A phenylalanine, lying beside a tyrosine in a loop, stood out in the largely helical binding site of the target, a DUF1987 domain-containing protein from Bacteroidota.

Target: MSRFHLASTDKTPEVLFDTEKGMLRIEGCSIHENAEGFFRPLIEQAEAYAKQPARITTVWIGLSYFNSSSSKYLLDLLKVMDEIHLSGAGQVEMEWHHASDDLDMEEAGADYRSLLEMPVRLVGDAKA

Starting minibinder: NPERFIVIIHVRVYDLDGRVLEPRAYLLRNVTLDEADRRAAELVRERLRPGVEVRAMVAVIGN

Co-folded model of the target and the binder:
């Protein structure tokens, strides 16, 4: 499947994973109690993608909030993407988007940046 | 026995104008997510007072 899409809910973000273009986009809020159930299918898609990735993969993250369980599974997902970069199978880069006045989300992006070898750019967006 | 992690808890106190008054980060090792969430709630409660908003965020950084 070249394109995997989940519509957002009040507790889960929108996800678009386009394996032909090499794009993974996650936008919204992640507060569902069953973070494993939400993230596991996405992690499995990323693991399959990692076997034959696009030359360049862009990861676009724009979360207004995430709970502690989501933080754990998001890290697992980002580690799968990071391995594509580390192994040399493809180039991976991430943009971490946050509201420009959201210091908590900016710092969370910096936390992930410190844990990953792939380049991460923190992007402060004007409040919509 | 639930899995244990290394987490950072970010806590900030904001005044009514949105200025950050007390930024703090706490590193916890060997904690469950429930323990991390409980500690985050304690850190928020310790700082609550009239005229501020207090926010905390738990970031899992490893096992």
């Amino acid at each position: 499947m070249s394109r995997f899409h989940l519509a957002s809910t009040d507790k889960t973000p929108e996800v678009l994973f386009d394996t032909e273009k090499g794009m993974l986009r996650i936008e919204g809020c992640s507060i569902h109690e069953n973070a494993e159930g939400f993230f596991r299918p996405l992690i499995e898609q990323a693991e399959a993608y990692a076997k034959q990735p696009a030359r360049i993969t862009t990861v676009w993250i724009g979360l207004s909030y995430f709970n502690s369980s989501s933080s754990k599974y998001l890290l697992d997902l980002l580690k799968v993407m990071d391995e594509i970069h580390l192994s040399g199978a493809g180039q991976v880069e991430m943009e971490w988007h946050h509201a420009s006045d959201d210091l908590d989300m900016e710092e969370a992006g910096a936390d992930y940046r410190s844990l990953l070898e792939m380049p991460v750019r923190l992007v402060g967006d004007a409040k919509a | 026995n639930p899995e244990r992690f290394i987490v950072i808890i970010h806590v900030r106190v904001y005044d009514l104008d949105g200025r950050v008054l007390e930024p703090r980060a706490y590193l916890l090792r060997n904690v469950t997510l429930d323990e991390a969430d409980r500690r985050a709630a304690e850190l928020v409660r310790e700082r609550l007072r009239p005229g501020v908003e207090v926010r905390a965020m738990v970031a899992v950084i490893g096992n």

The structures and binding effects described here were computed, so they are plausible estimates and not measurements. Residues numbered up to 63 belong to the binder, and those with higher numbers to the target. Each variant was made from, and compared with, the best design so far, called the reference.

## Variant 1: position 60

The edit was V to N at position 60, in strand 3. Valine lay against S71 and K72, its backbone hydrogen-bonding to S71. Given this edit, the model expected greatly diminished binding. The variant could not be placed reliably; a larger polar side chain may have fitted poorly here.

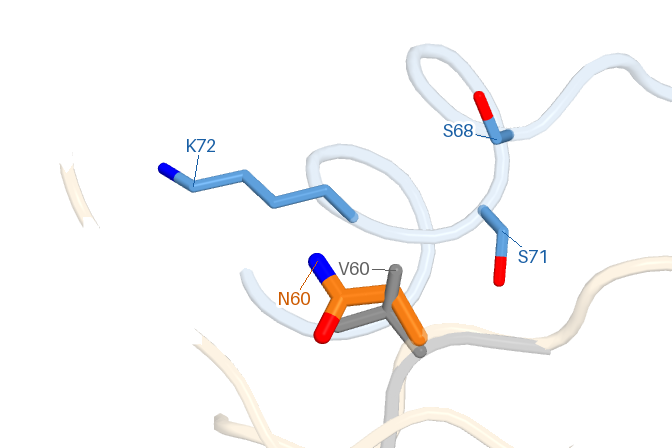
V to N at position 60, overlaid on the earlier pose near S68, S71 and K72, with the old side chain gray, the new orange and target residues blue. Throughout, dashed lines are the polar contacts of just the one model drawn; the description keeps to bonds found in a majority of the models.

## Variant 2: position 8

Strand 1 received I to A at position 8, where isoleucine grazed D111. Against the reference, this likely tied on binding. Alanine also grazed D111, suggesting that the extra bulk had contributed little.

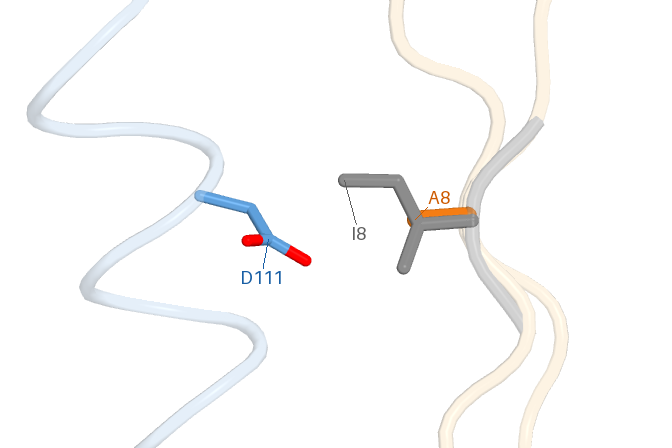
I to A at position 8, with D111.

## Variant 3: position 5

The edit F to R at position 5 replaced a strand 1 ring resting on K72. The variant was predicted to bind far worse, and its placement was uncertain. Arginine would plausibly repel the lysine that an aromatic ring could cradle.

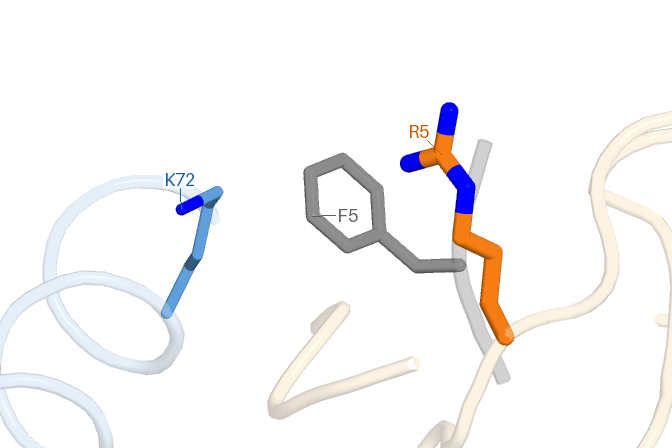
F to R at position 5, with K72.

## Variant 4: position 59

In strand 3, A to H at position 59 replaced an alanine that only brushed S71 and D111. This form was modelled to grip much more tightly and became the reference. Histidine met F66, A108, D111 and Y112, hydrogen-bonding to the last two. It apparently filled space that alanine had left empty.

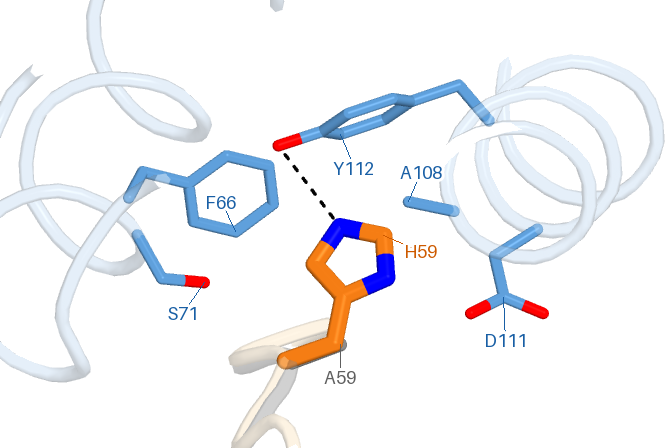
A to H at position 59, with F66, S71, A108, D111 and Y112.

## Variant 5: position 10

The edit was H to N at position 10, in strand 1. Histidine leaned on E107 and hydrogen-bonded to it and D111. With asparagine introduced, the predicted complex was much weaker. Only the D111 bond survived at this position, so engaging E107 probably mattered.

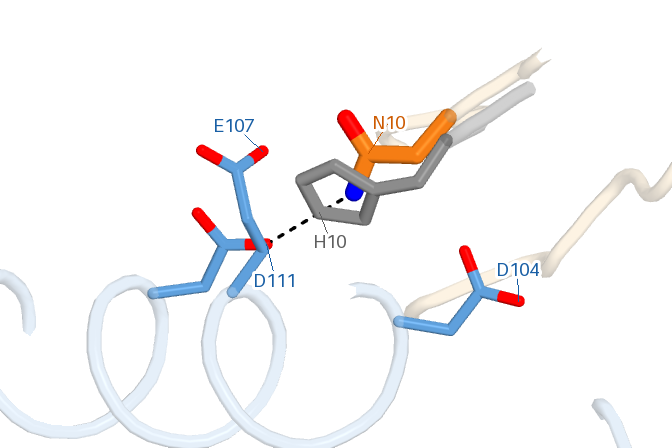
H to N at position 10, with D104, E107 and D111.

## Variant 6: positions 3 and 33

This variant combined E to L at position 3 with L to V at position 33. The loop glutamate skimmed K72, and the helix leucine covered S68 and S69. The model expected sharply diminished binding. L3 made no lasting contact, and V33 reached only S68. Shorter reach or the loss of an acid near K72 could have been responsible.

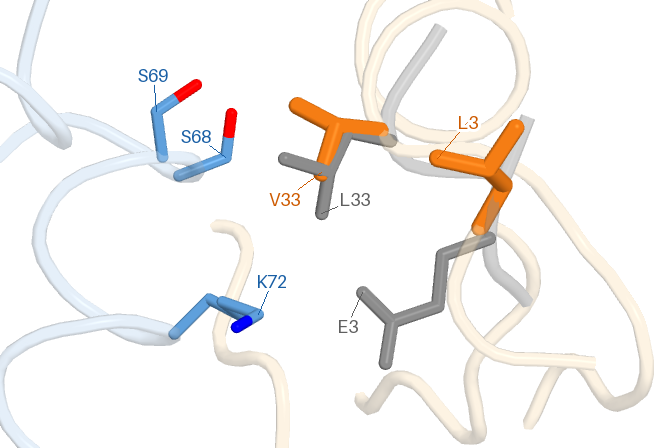
L to V at position 33 and E to L at position 3, with S68, S69 and K72.

## Variant 7: position 57

Strand 3 received M to F at position 57, where methionine touched F66, M105 and A108. This likely won on binding, and it became the reference. Phenylalanine kept those partners and added Y65 and D104, its broad ring presumably suiting the aromatic loop.

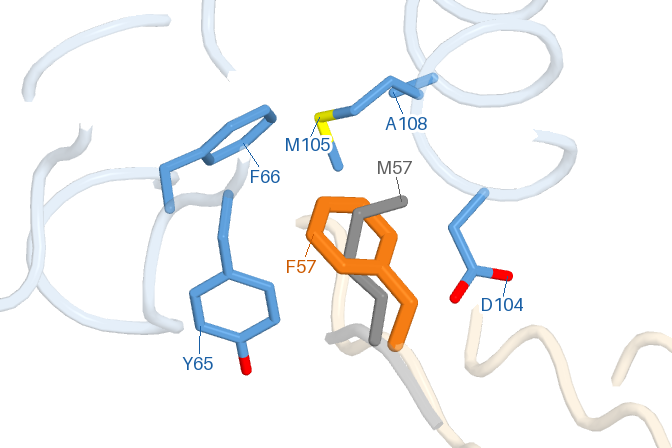
M to F at position 57, with Y65, F66, D104, M105 and A108.

## Variant 8: positions 23 and 59

The edits were P to R at position 23, in strand 2, and H to M at position 59. Proline had no regular partner, while histidine sat among F66, A108, D111 and Y112. The variant was predicted to bind better, and both edits were kept. R23 formed a salt bridge with E107; M59 lay against A108, D111 and Y112 without histidine's hydrogen bonds. Either charge pairing or flexible nonpolar packing may have helped.

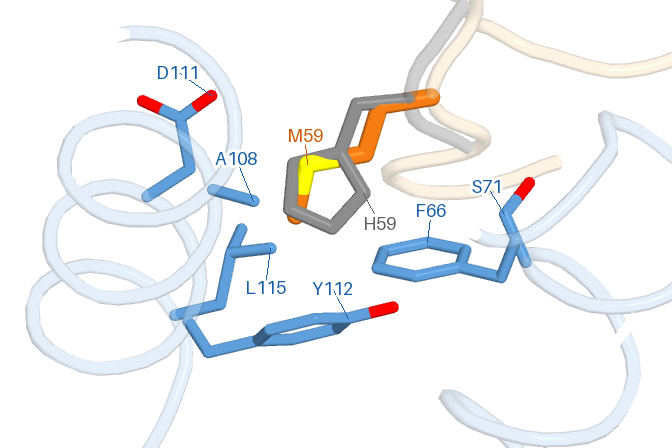
H to M at position 59, with F66, A108, D111 and Y112.

## Variant 9: positions 37 and 60

Here D to Y at position 37 accompanied V to T at position 60. The helix aspartate hydrogen-bonded to S68, and valine adjoined S71 and K72. This form was modelled to grip far less tightly. No dependable pose emerged, leaving the cause unresolved between the edits.

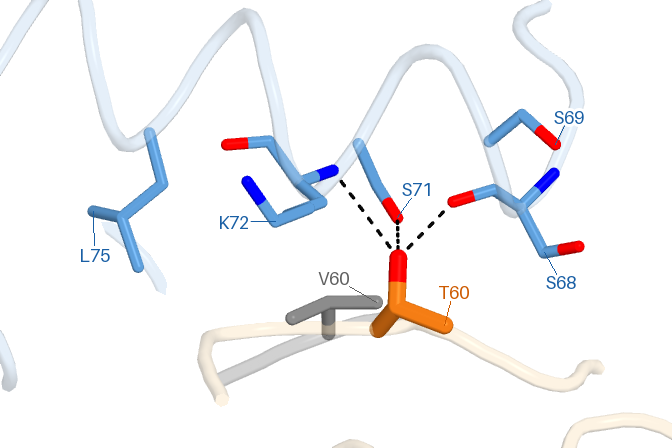
V to T at position 60, with S68, S69, S71, K72 and L75.

## Variant 10: position 20

The edit V to T at position 20 altered a loop residue at the fringe of L103. The predicted complex was about as tight as before. Threonine, similar in shape, stayed equally peripheral, although H10 lost its hydrogen bond to E107.

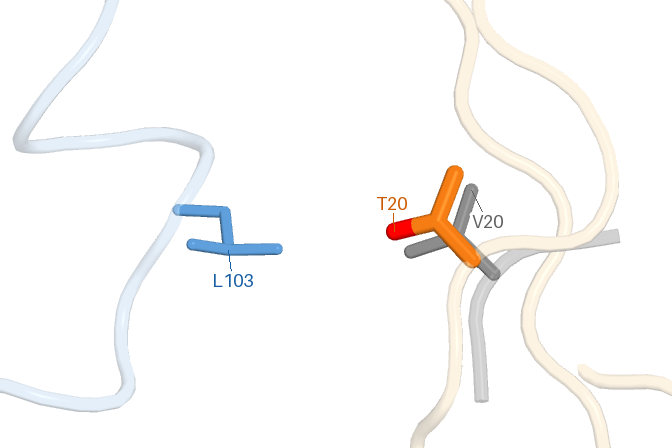
V to T at position 20, with L103.

## Variant 11: position 60

Next came V to E at position 60, again replacing the valine against S71 and K72. The model expected greatly diminished binding. Glutamate retained the backbone bond and touched K72, but formed no salt bridge and no longer nestled against S71. Its length and charge were perhaps hard to accommodate.

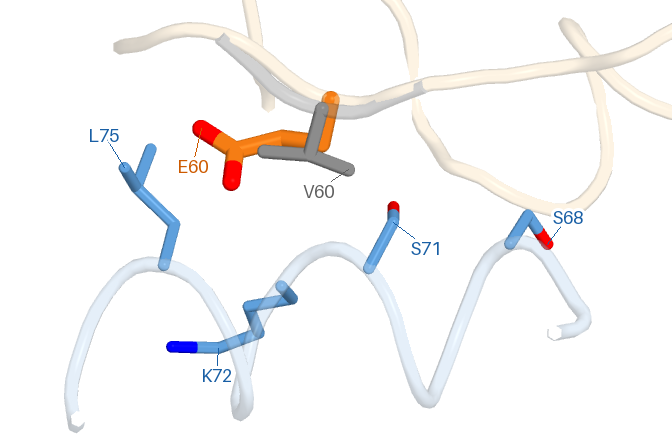
V to E at position 60, with S68, S71, K72 and L75.

## Variant 12: positions 20 and 57

This variant paired V to K at position 20 with F to I at position 57. Valine grazed L103, and phenylalanine spanned Y65, F66, M105 and A108. The pair likely lost on binding. K20 settled against L103 as R12 left it, while I57 exchanged M105 and A108 for D104. Either rearrangement could have been costly.

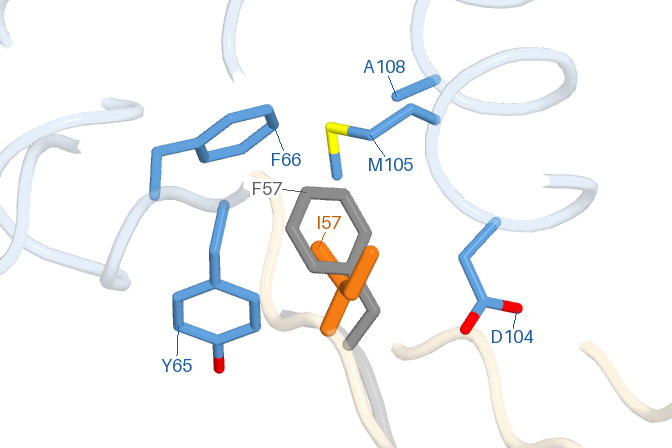
F to I at position 57, with Y65, F66, D104, M105 and A108.

## Variant 13: positions 12 and 60

The edits were R to N at position 12 and V to S at position 60. Arginine, in strand 1, touched L103 and made salt bridges with D104 and E107; valine met S71 and K72. The variant was predicted to bind about equally well, and the reference stood. N12 hydrogen-bonded to both acids, while S60 kept the backbone bond and K72 contact. Both replacements seemed tolerable, unless one offset the other.

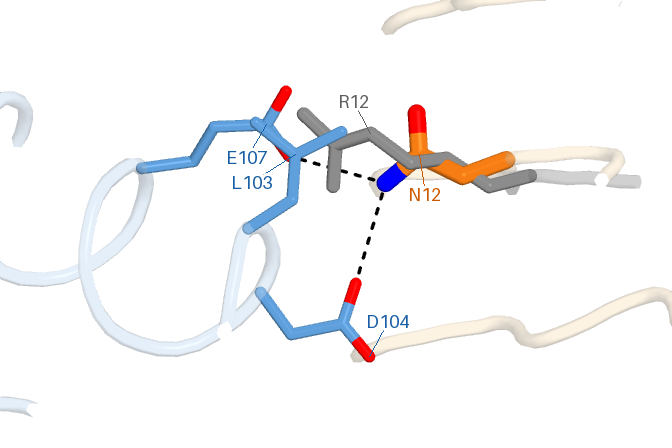
R to N at position 12, with L103, D104 and E107.

## Variant 14: position 60

The edit V to N at position 60 was repeated on the current reference, whose valine still contacted S71 and K72. This form was modelled to grip far less tightly. Asparagine met S68 and K72, with backbone bonds to S71 and K72, but L33 and D37 lost their hold around S68. Accommodating it probably displaced the binder's helix.

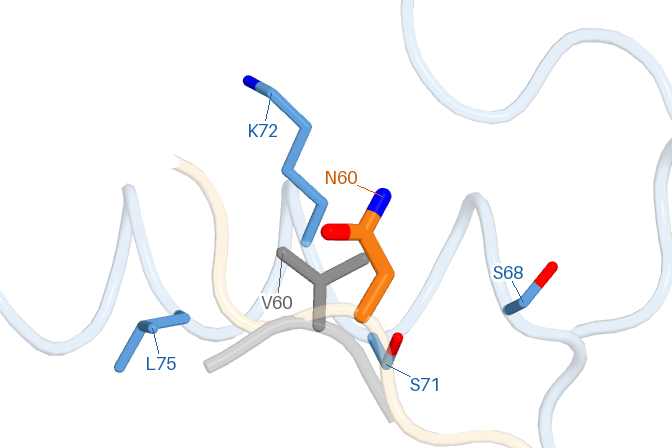
V to N at position 60, with S68, S71, K72 and L75.

## Variant 15: positions 23 and 57

Here R to Q at position 23 joined F to M at position 57. Arginine paired with E107, and phenylalanine covered Y65, F66, M105 and A108. The predicted complex was tighter, and this became the reference. Q23 had no persistent partner, and M57 kept only Y65 and F66, so the edited residues' contacts did not explain the gain. New hydrogen bonds from R12 to the L103 backbone and from Y14 to D104 may have contributed.

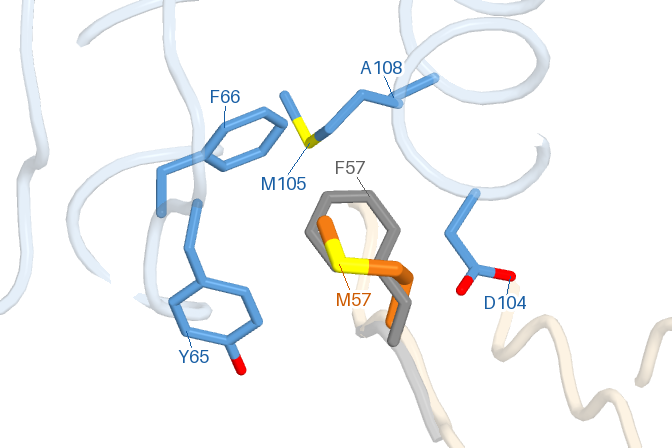
F to M at position 57, with Y65, F66, D104, M105 and A108.

## Variant 16: positions 3 and 33

The edits were E to K at position 3, which skimmed K72, and L to G at position 33, which covered S68 and S69. The model expected much diminished binding. Neither new residue held a contact. Glycine may have loosened the helix as well as removing packing, and lysine may have repelled K72.

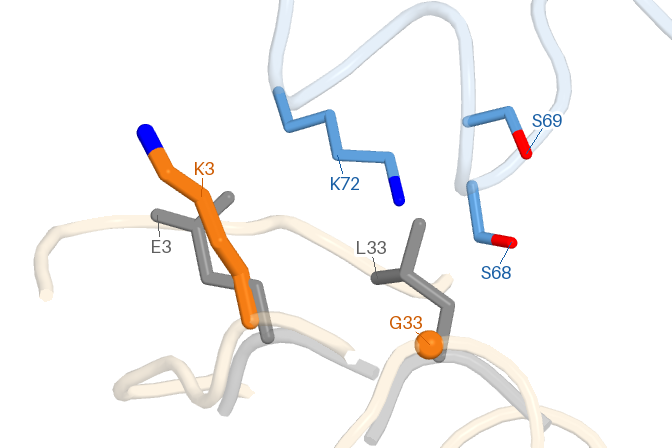
L to G at position 33 and E to K at position 3, with S68, S69 and K72.

## Variant 17: positions 10 and 59

This variant combined H to A at position 10 with M to P at position 59. Histidine bonded to E107 and D111, and methionine lay among F66, A108 and Y112. The pair likely lost heavily on binding. A10 lost both acids, while P59 merely brushed F66, S71 and D111. Both losses plausibly mattered, and proline may also have distorted the strand.

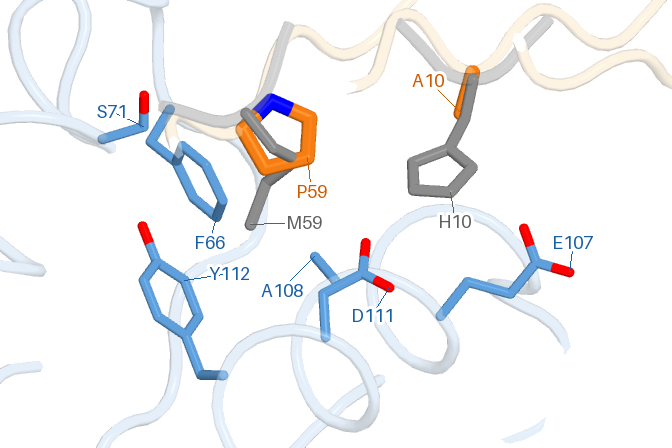
M to P at position 59 and H to A at position 10, with F66, S71, E107, A108, D111 and Y112.

## The resulting design

Variant 15 was the best overall, with a confidently modelled interface and far better predicted binding than the start. Its net edits were P to Q at position 23 and A to M at position 59.

Final minibinder: NPERFIVIIHVRVYDLDGRVLEQRAYLLRNVTLDEADRRAAELVRERLRPGVEVRAMVMVIGN

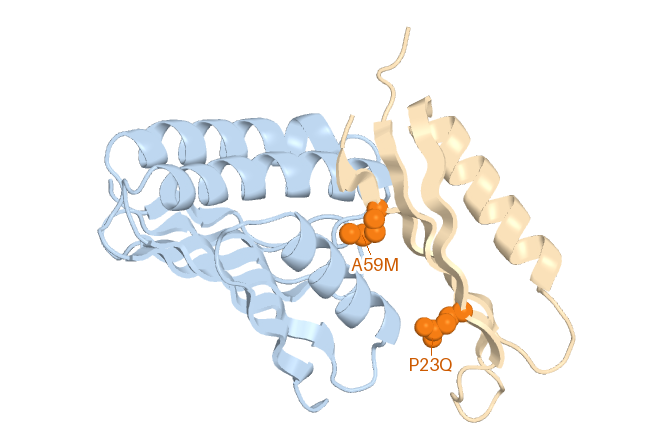
The final complex, with the target pale blue, the binder pale orange and side chains differing from the start as orange spheres.

The predictions favored filling the space among the target's F66, A108 and Y112 with a sizeable side chain at binder position 59, either methionine or histidine. Beside Y65 and F66, position 57 suited methionine or phenylalanine, depending on the accompanying residues. The acidic patch of D104, E107 and D111 favored hydrogen-bond donors, especially H10, with R12, Y14 and R55 alongside.

Near S68, S69, S71 and K72, the predictions favored keeping F5, L33, D37 and a compact residue at position 60, although the edits at 33 and 37 were never tested alone. They argued against arginine at 5, asparagine at 10, and asparagine or glutamate at 60. Proline at 59 and shortened side chains at 33 were also suspect, whereas peripheral positions 8 and 20 tolerated modest edits.